Interviewer: What is the target, and where does the binder sit?

Designer: It is an HTH LysR-type domain-containing protein from a Clostridiales bacterium. The binder, a nanobody, is modelled against a largely helical surface that mixes hydrophobic and charged side chains. All structures and binding effects here are computed predictions, not measurements.

Interviewer: The target sequence is: MYTKVRVTLRNDDCEHEGHGFGRGIELLLAGVERHGSLNRAAKEMGMAYSKAWRIIKQAEEEFHIELLSRDGPHGSTLTEEGRVLFGRYVEMLHAAEQGALAVFDKYYKDIR

The starting nanobody is: EVQLVESGGGLVQAGGSLRLSCVASGITSGFFYAAWYRQPPGNERDWVATISQGGTSAADSVKGRFTVSRDNAKNTLYLQMNSLEPEDTATYYCWDALRKIWGQGTLVTVSS

The two are predicted to dock like this:
């Protein structure tokens, strides 16, 4: 038995139309940070480039920021605002995981 | 591609100090959310300290003795370890939480 946590960050003014900032975007942005390329990040996830681009653009629209900037002909990089939001998301996810583990251990730590 | 390389480990007597370094190589914009972990011989990897945009935090067992810091102009994360105890003996690992990559580890041995 184990626990798994998902966190989605939403903007209040997009309650019915946005998809939020969640695991899909987190993994895409991590890949961009490793490769400098959204296309390579999407390939790692088995995702079409057009879908990855749409996911990024929808989040940019929801949060009113740019997440990525074009890095000349060689790919994409996170913007400063993008890294701030991404870093805060990762911190929130870690805190939620630790909270879930604490409760999980209270009831299930003796199960191996 | 980004790689993390730890250094600064070694043999030190109890009460001594060491400063560990973690250098990010490749194309990088520095450390935004990063941590140190340690794995004592025959044990699981334990969280030691974290640095994020909001500041730093440390495990209770090392609070006041260990300080995490960074110098993003040098793409380097640091762990200053003071008042070392034999229980601090472990392999210390650098973790970049945004890029989801680990370093190779550096061994610290604290003798009584």
């Amino acid at each position: 038995m184990y626990t798994k946590v998902r966190v989605t960050l939403r903007n209040d003014d997009c309650e019915h139309e946005g998809h939020g900032f969640g695991r899909g975007i987190e993994l895409l942005l991590a890949g961009v940070e490793r490769h400098g390329s959204l296309n390579r990040a999407a390939k790692e996830m088995g995702m079409a480039y057009s879908k990855a681009w749409r996911i990024i653009k929808q989040a940019e629209e929801e949060f009113h920021i740019e997440l990525l900037s074009r890095d000349g002909p060689h790919g994409s990089t996170l913007t400063e605002e993008g890294r701030v939001l991404f870093g805060r998301y990762v911190e929130m996810l870690h805190a939620a995981e630790q909270g879930a583990l604490a409760v999980f251990d209270k009831y299930y730590k003796d199960i191996r | 591609e980004v790689q993390l390389v730890e250094s600064g480990g070694g043999l030190v007597q109890a009460g001594g100090s060491l400063r560990l370094s973690c250098v990010a190589s490749g194309i990088t914009s520095g450390f935004f959310y990063a941590a140190w972990y340690r794995q004592p011989p025959g044990n699981e990897r334990d969280w030691v300290a974290t640095i994020s945009q909001g500041g730093t935090s440390a495990a209770d067992s090392v609070k006041g003795r260990f300080t995490v810091s960074r110098d993003n102009a040098k793409n380097t994360l640091y762990l200053q370890m003071n008042s070392l105890e034999p229980e601090d003996t472990a392999t210390y690992y650098c973790w970049d939480a945004l890029r989801k990559i680990w370093g190779q580890g550096t061994l610290v041995t604290v003798s009584s």

How do they meet?

Designer: Numbering runs sequentially along each chain, without an antibody scheme. The binder's Y33 and L98 rest on target V90, its S29 and F32 meet target R83, and its R99 and K100 form salt bridges with target E33 and E26, respectively.

Interviewer: What is your verdict on Y33G with A97V: a help, a hindrance, or neither?

Designer: A large hindrance, as predicted. In CDR1, glycine removes the ring lying on target V90 and E91, while valine enlarges a CDR3 residue that grazes V90. The mutant cannot be placed reliably, and either substitution could be responsible.

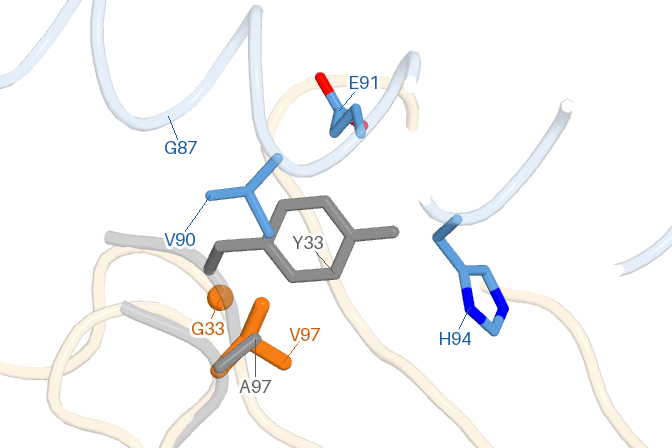
Y33G and A97V near target V90 and E91, with old side chains gray, new ones orange and target residues blue. The close-ups each come from a single predicted structure, whose polar contacts are dashed; the text goes by what most predictions agree on, which may be fewer bonds.

Interviewer: Would S52N with R99Y help or hurt the interaction?

Designer: Hurt badly, the prediction says, leaving no dependable pose. S52 in CDR2 only brushes target E91, whereas R99 in CDR3 pairs with target E33. Tyrosine lacks the charge for that pairing, a plausible cause.

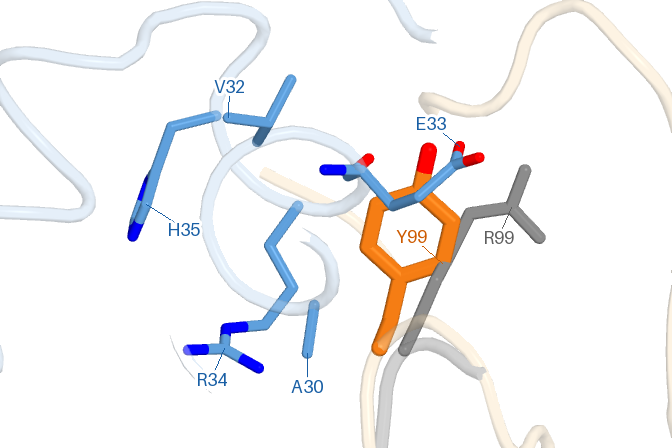
R99Y laid onto the earlier design's pose, near target E33 and R34.

Interviewer: Does S29Y with L98M strengthen or weaken the complex?

Designer: It is expected to do neither, so the starting design stays. Y29 trades serine's hydrogen bond to target R83 for packing. M98 keeps leucine's contacts with target F86 and V90 and adds G87, apparently doing much the same hydrophobic job.

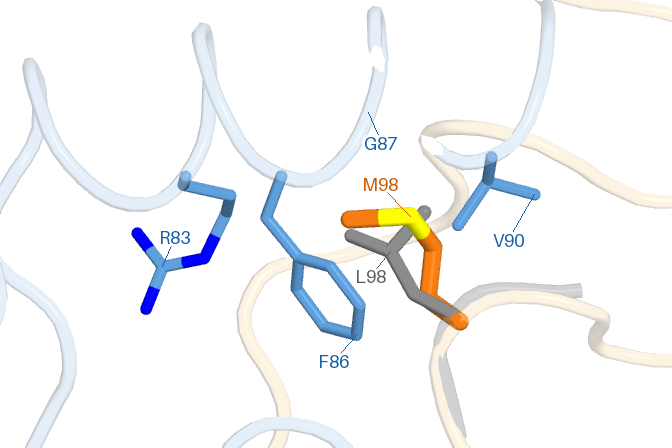
L98M beside target F86, G87 and V90.

Interviewer: Is complex formation favoured or disfavoured by K100H?

Designer: Disfavoured, as modelled. This CDR3 lysine lies against target E26 and L27, with a salt bridge to E26. Histidine instead hydrogen-bonds to E26 and touches target A30. Its rigid ring may fit less well, though the contacts leave the cause open.

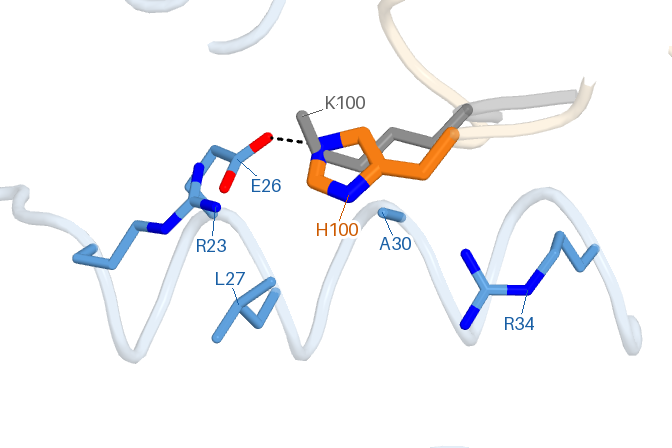
K100H near target E26, L27 and A30.

Interviewer: Your verdict on F32Y with Y33F?

Designer: A predicted help, and this becomes the best design so far. Y32 stays against target R83, and its new hydroxyl bonds to target E80. F33 retains target V90 and E91 and reaches H94, while binder S52 gains a hydrogen bond to E91. Each ring may now suit its surroundings better, but neither can be credited alone.

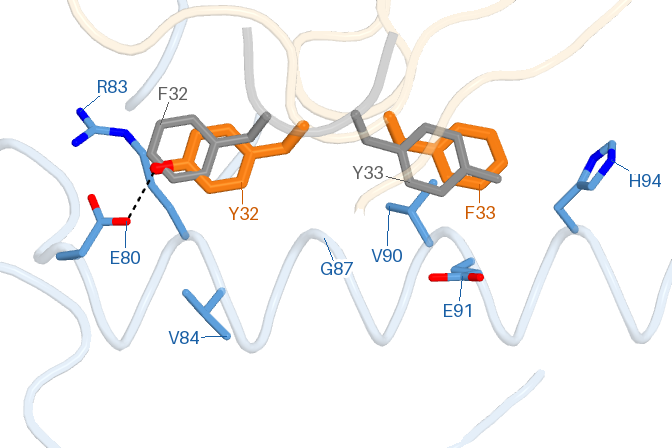
F32Y and Y33F among target E80, R83, V90, E91 and H94.

Interviewer: Would S29T with R99I help or hurt that design?

Designer: It is predicted to hurt greatly. T29 preserves serine's contacts with target R83. I99 still touches target E33 and keeps the backbone hydrogen bond to target R34, but the salt bridge disappears, which points to the missing charge.

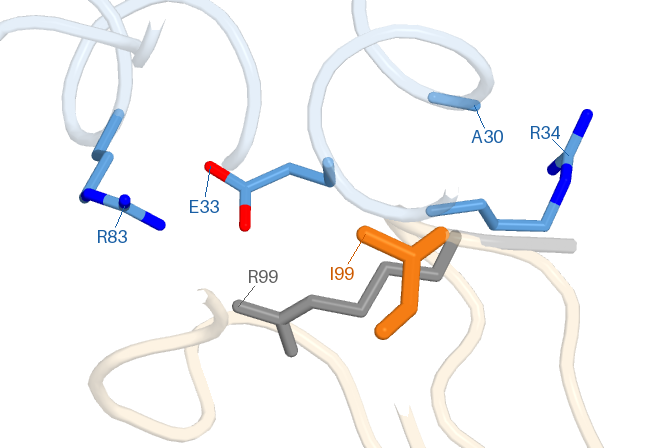
R99I beside target E33 and R34.

Interviewer: Does K100Q strengthen or weaken the complex?

Designer: It strengthens the modelled complex and is carried forward. Glutamine replaces the salt bridge to target E26 with a hydrogen bond and stays against target A30. Lysine sits near the target's positive R23, so a neutral, flexible amide may relieve repulsion while still engaging E26.

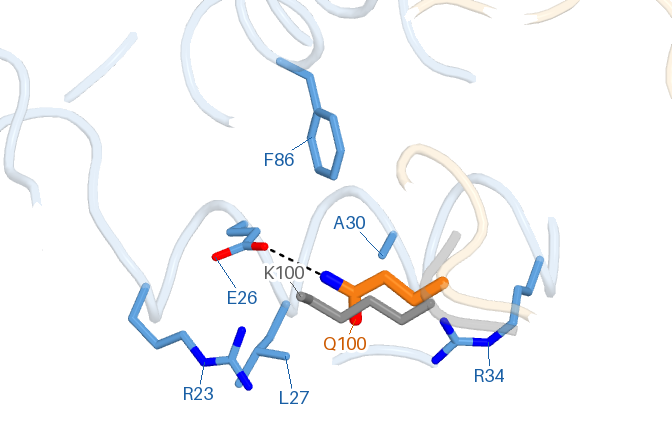
K100Q near target R23, E26 and A30.

Interviewer: Is binding favoured or disfavoured by S29N with F33Y?

Designer: Disfavoured, by prediction. N29 leans on target R83 as serine does. Y33 adds a hydrogen bond to target H94, but binder T50 loses its own bond there, and binder W47 leaves target Q98. The hydroxyl may merely displace another partner, though its effect is not isolated.

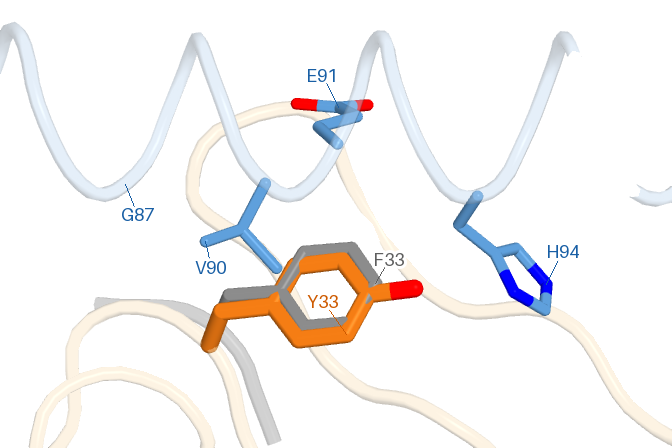
F33Y beside target V90, E91 and H94.

Interviewer: Is S29D with L98F a help or a hindrance?

Designer: A major computed hindrance, with no trustworthy pose. L98 nestles among target E33, R83 and F86, where phenylalanine may be too bulky. Aspartate also brings a charge to where S29 meets target R83, so the blame is uncertain.

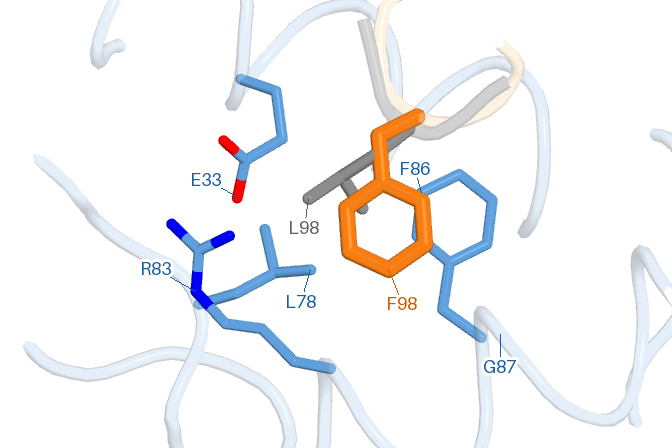
L98F among target E33, R83 and F86.

Interviewer: Would Q100S help or hurt?

Designer: Neither, really, in the prediction, so Q100 stays. Serine loses the hydrogen bond to target E26 and only skims target A30 and R34. That suggests the bond is dispensable, and that glutamine's advantage comes more from removing lysine.

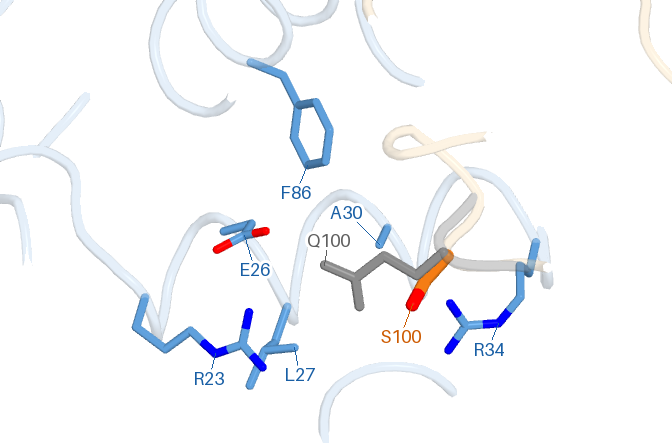
Q100S near target E26, A30 and R34.

Interviewer: Does S52K strengthen or weaken the complex?

Designer: It sharply weakens predicted binding. Lysine still touches target E91, but loses serine's hydrogen bond and forms no salt bridge despite the opposite charge. Binder Y32 also loses packing against target E80 and V84, so the long side chain may disturb the wider fit.

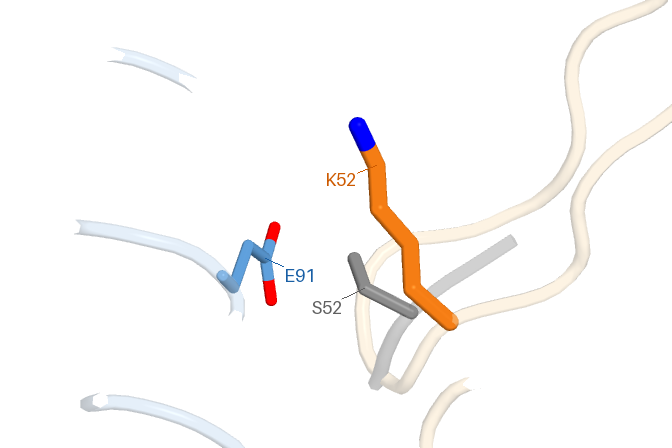
S52K beside target E91.

Interviewer: Is complex formation favoured or disfavoured by S29G?

Designer: Neither; computed formation is about the same, and S29 stays. Glycine nearly loses touch with target R83, but binder T28 gains a hydrogen bond to that arginine, perhaps compensating.

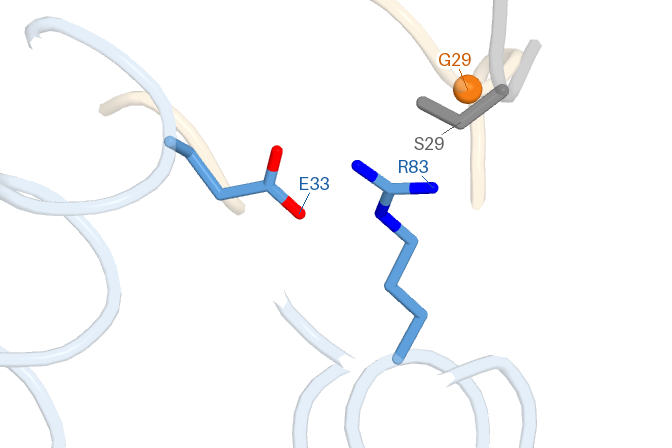
S29G near target E33 and R83.

Interviewer: What is your verdict on S52H with G54K?

Designer: A large predicted hindrance. H52 keeps the hydrogen bond to target E91, while K54 finds no lasting partner where glycine brushes E91. Binder Y32, Q53 and A97 all lose some packing. Extra bulk in CDR2 may unsettle the interface even when the bond survives.

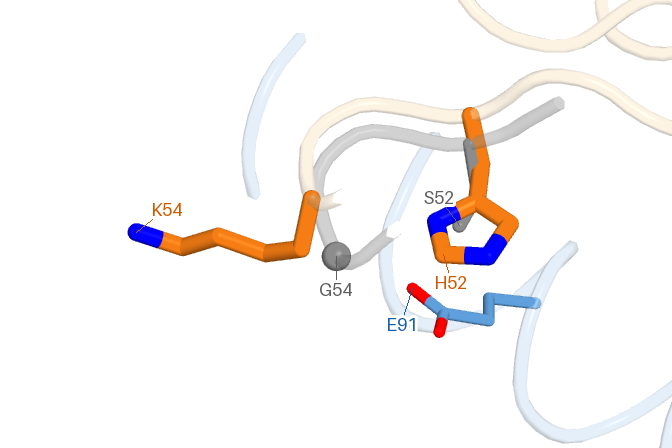
S52H and G54K near target E91.

Interviewer: Would T50N with Q53K help or hurt?

Designer: Neither, as modelled, and they are not kept. N50 preserves threonine's hydrogen bond to target H94. K53 gives up glutamine's packing on target V84 and its bond to that residue's backbone, suggesting those contacts contribute little.

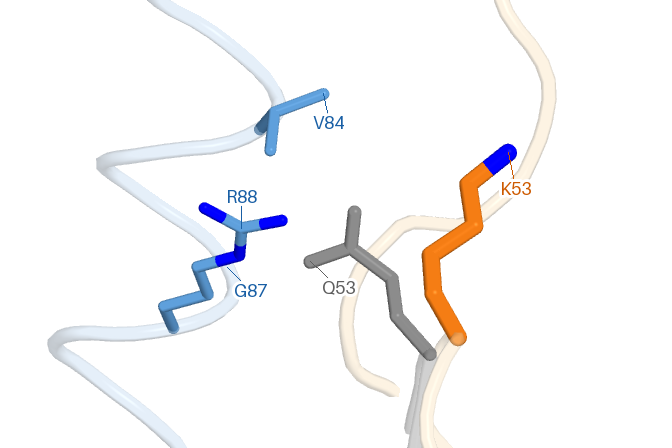
Q53K near target V84, G87 and R88.

Interviewer: Does R99N strengthen or weaken the complex?

Designer: Weakens it, by prediction. Asparagine keeps the backbone hydrogen bond and packing with target R34 but loses both packing and the salt bridge with target E33. As a lone substitution, it supports the idea that arginine's reach and charge matter.

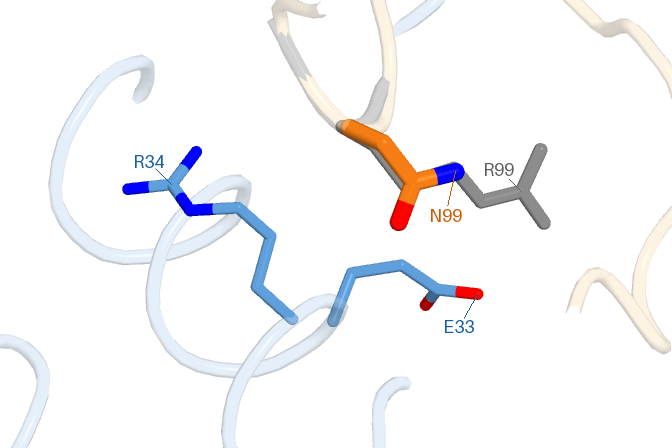
R99N beside target E33 and R34.

Interviewer: Is binding favoured or disfavoured by S29D with Y32F?

Designer: Strongly disfavoured in the prediction, which gives no reliable placement. F32 lacks the hydroxyl that bonds to target E80. D29 also appears in an earlier mutant that fares this way, so an acid near target E33 may be unwelcome despite nearby target R83. Neither mutant isolates it.

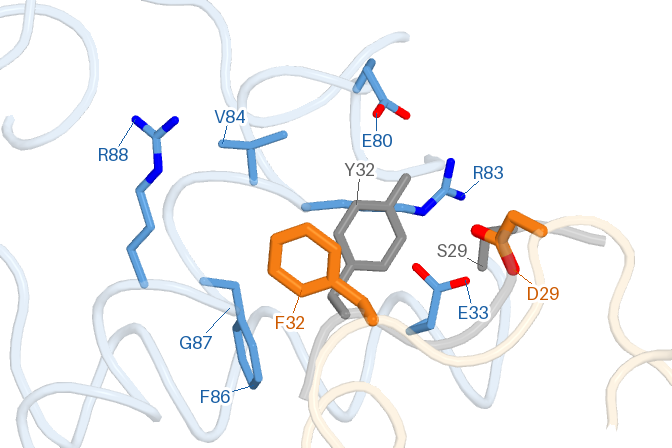
S29D and Y32F laid onto the earlier design's pose, near target E33, E80 and R83.

Interviewer: Is Q53D with A97G a help, a hindrance, or neither?

Designer: A computed help, making this the best design so far. D53 exchanges contacts with target V84 for a salt bridge to target R88, despite the like charge of target E91 nearby. G97 sheds most of alanine's contact with target V90, and binder Y37 replaces T50 in bonding to target H94. The new charge pair is an appealing explanation, but glycine may also let CDR3 settle differently.

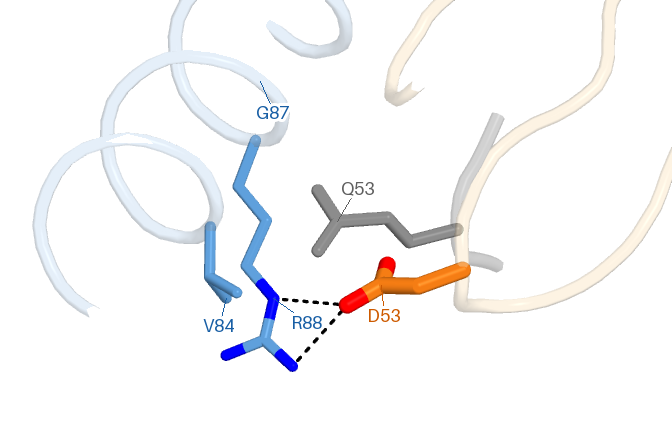
Q53D near target V84, G87 and R88.

Interviewer: Would S29G with R99Q help or hurt that design?

Designer: It is expected to hurt considerably. G29 leaves target R83 and makes a backbone hydrogen bond to target E33. Q99 keeps arginine's packing and backbone bond but loses the salt bridge. Since S29G alone changes little in an earlier design, R99Q is the likelier cause.

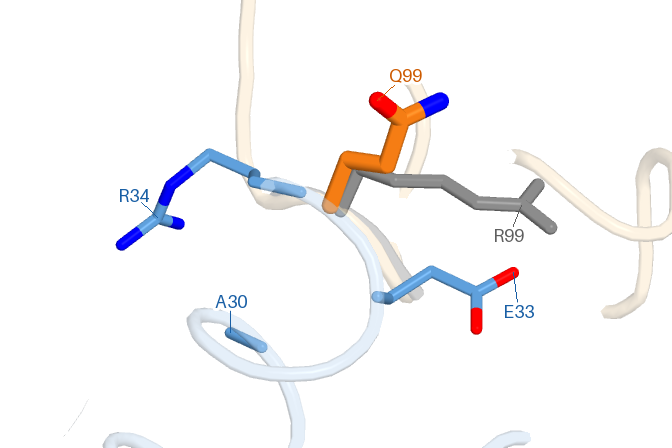
R99Q beside target A30, E33 and R34.

Interviewer: Does S52D with R99E strengthen or weaken the complex?

Designer: It greatly weakens the modelled complex, and no convincing pose emerges. S52 faces target E91 and R99 faces target E33, so both substitutions set acid against acid. Repulsion at either place could explain it.

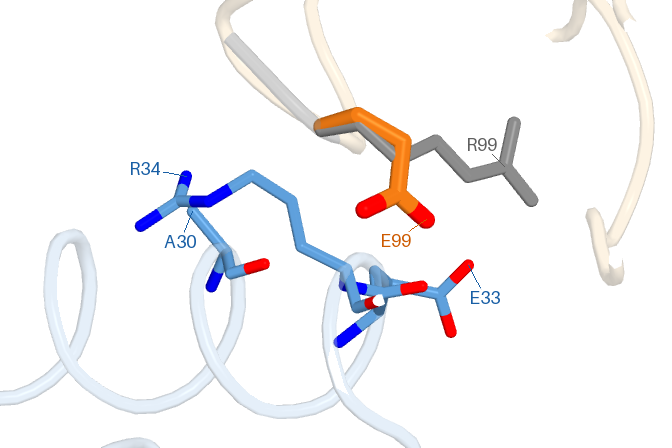
R99E laid onto the earlier design's pose, near target E33 and R34.

Interviewer: Which design is best overall?

Designer: The one carrying F32Y, Y33F, Q53D, A97G and K100Q. Its predicted binding is far better than the starting design's, and its interface is modelled with confidence.

Its sequence is: EVQLVESGGGLVQAGGSLRLSCVASGITSGFYFAAWYRQPPGNERDWVATISDGGTSAADSVKGRFTVSRDNAKNTLYLQMNSLEPEDTATYYCWDGLRQIWGQGTLVTVSS

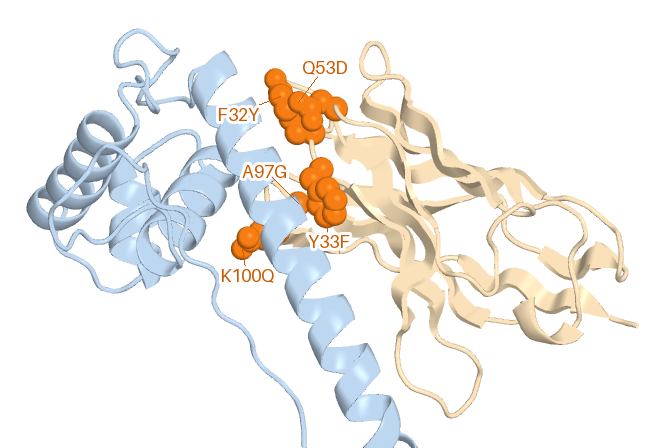
The whole final complex, with the target pale blue, the binder pale orange and side chains that differ from the start as orange spheres.

Interviewer: So what does this target want from a binder?

Designer: The predictions favour a hydrophobic centre with well-matched polar partners around it. Binder F33 covers target G87, V90, E91 and H94, binder L98 lies against target F86, and binder Y32 rests on target R83 while offering its hydroxyl to E80. The framework contributes too, with W47 on target H94 and Q98, and D46 paired with target R112.

The clearest preference is for arginine at binder position 99, opposite target E33, since every mutant replacing it fares worse. The predictions also favour a small hydrogen-bonding serine at 52 and a neutral polar residue at 100, either glutamine or serine. Aspartate at 53, facing target R88, is favoured in company with glycine at 97.

They argue against bulk at 52, histidine at 100, and acids facing target E33 or E91. More tentatively, because the evidence comes from paired substitutions, they discourage aspartate at 29, phenylalanine at 98 and removing the ring at 33.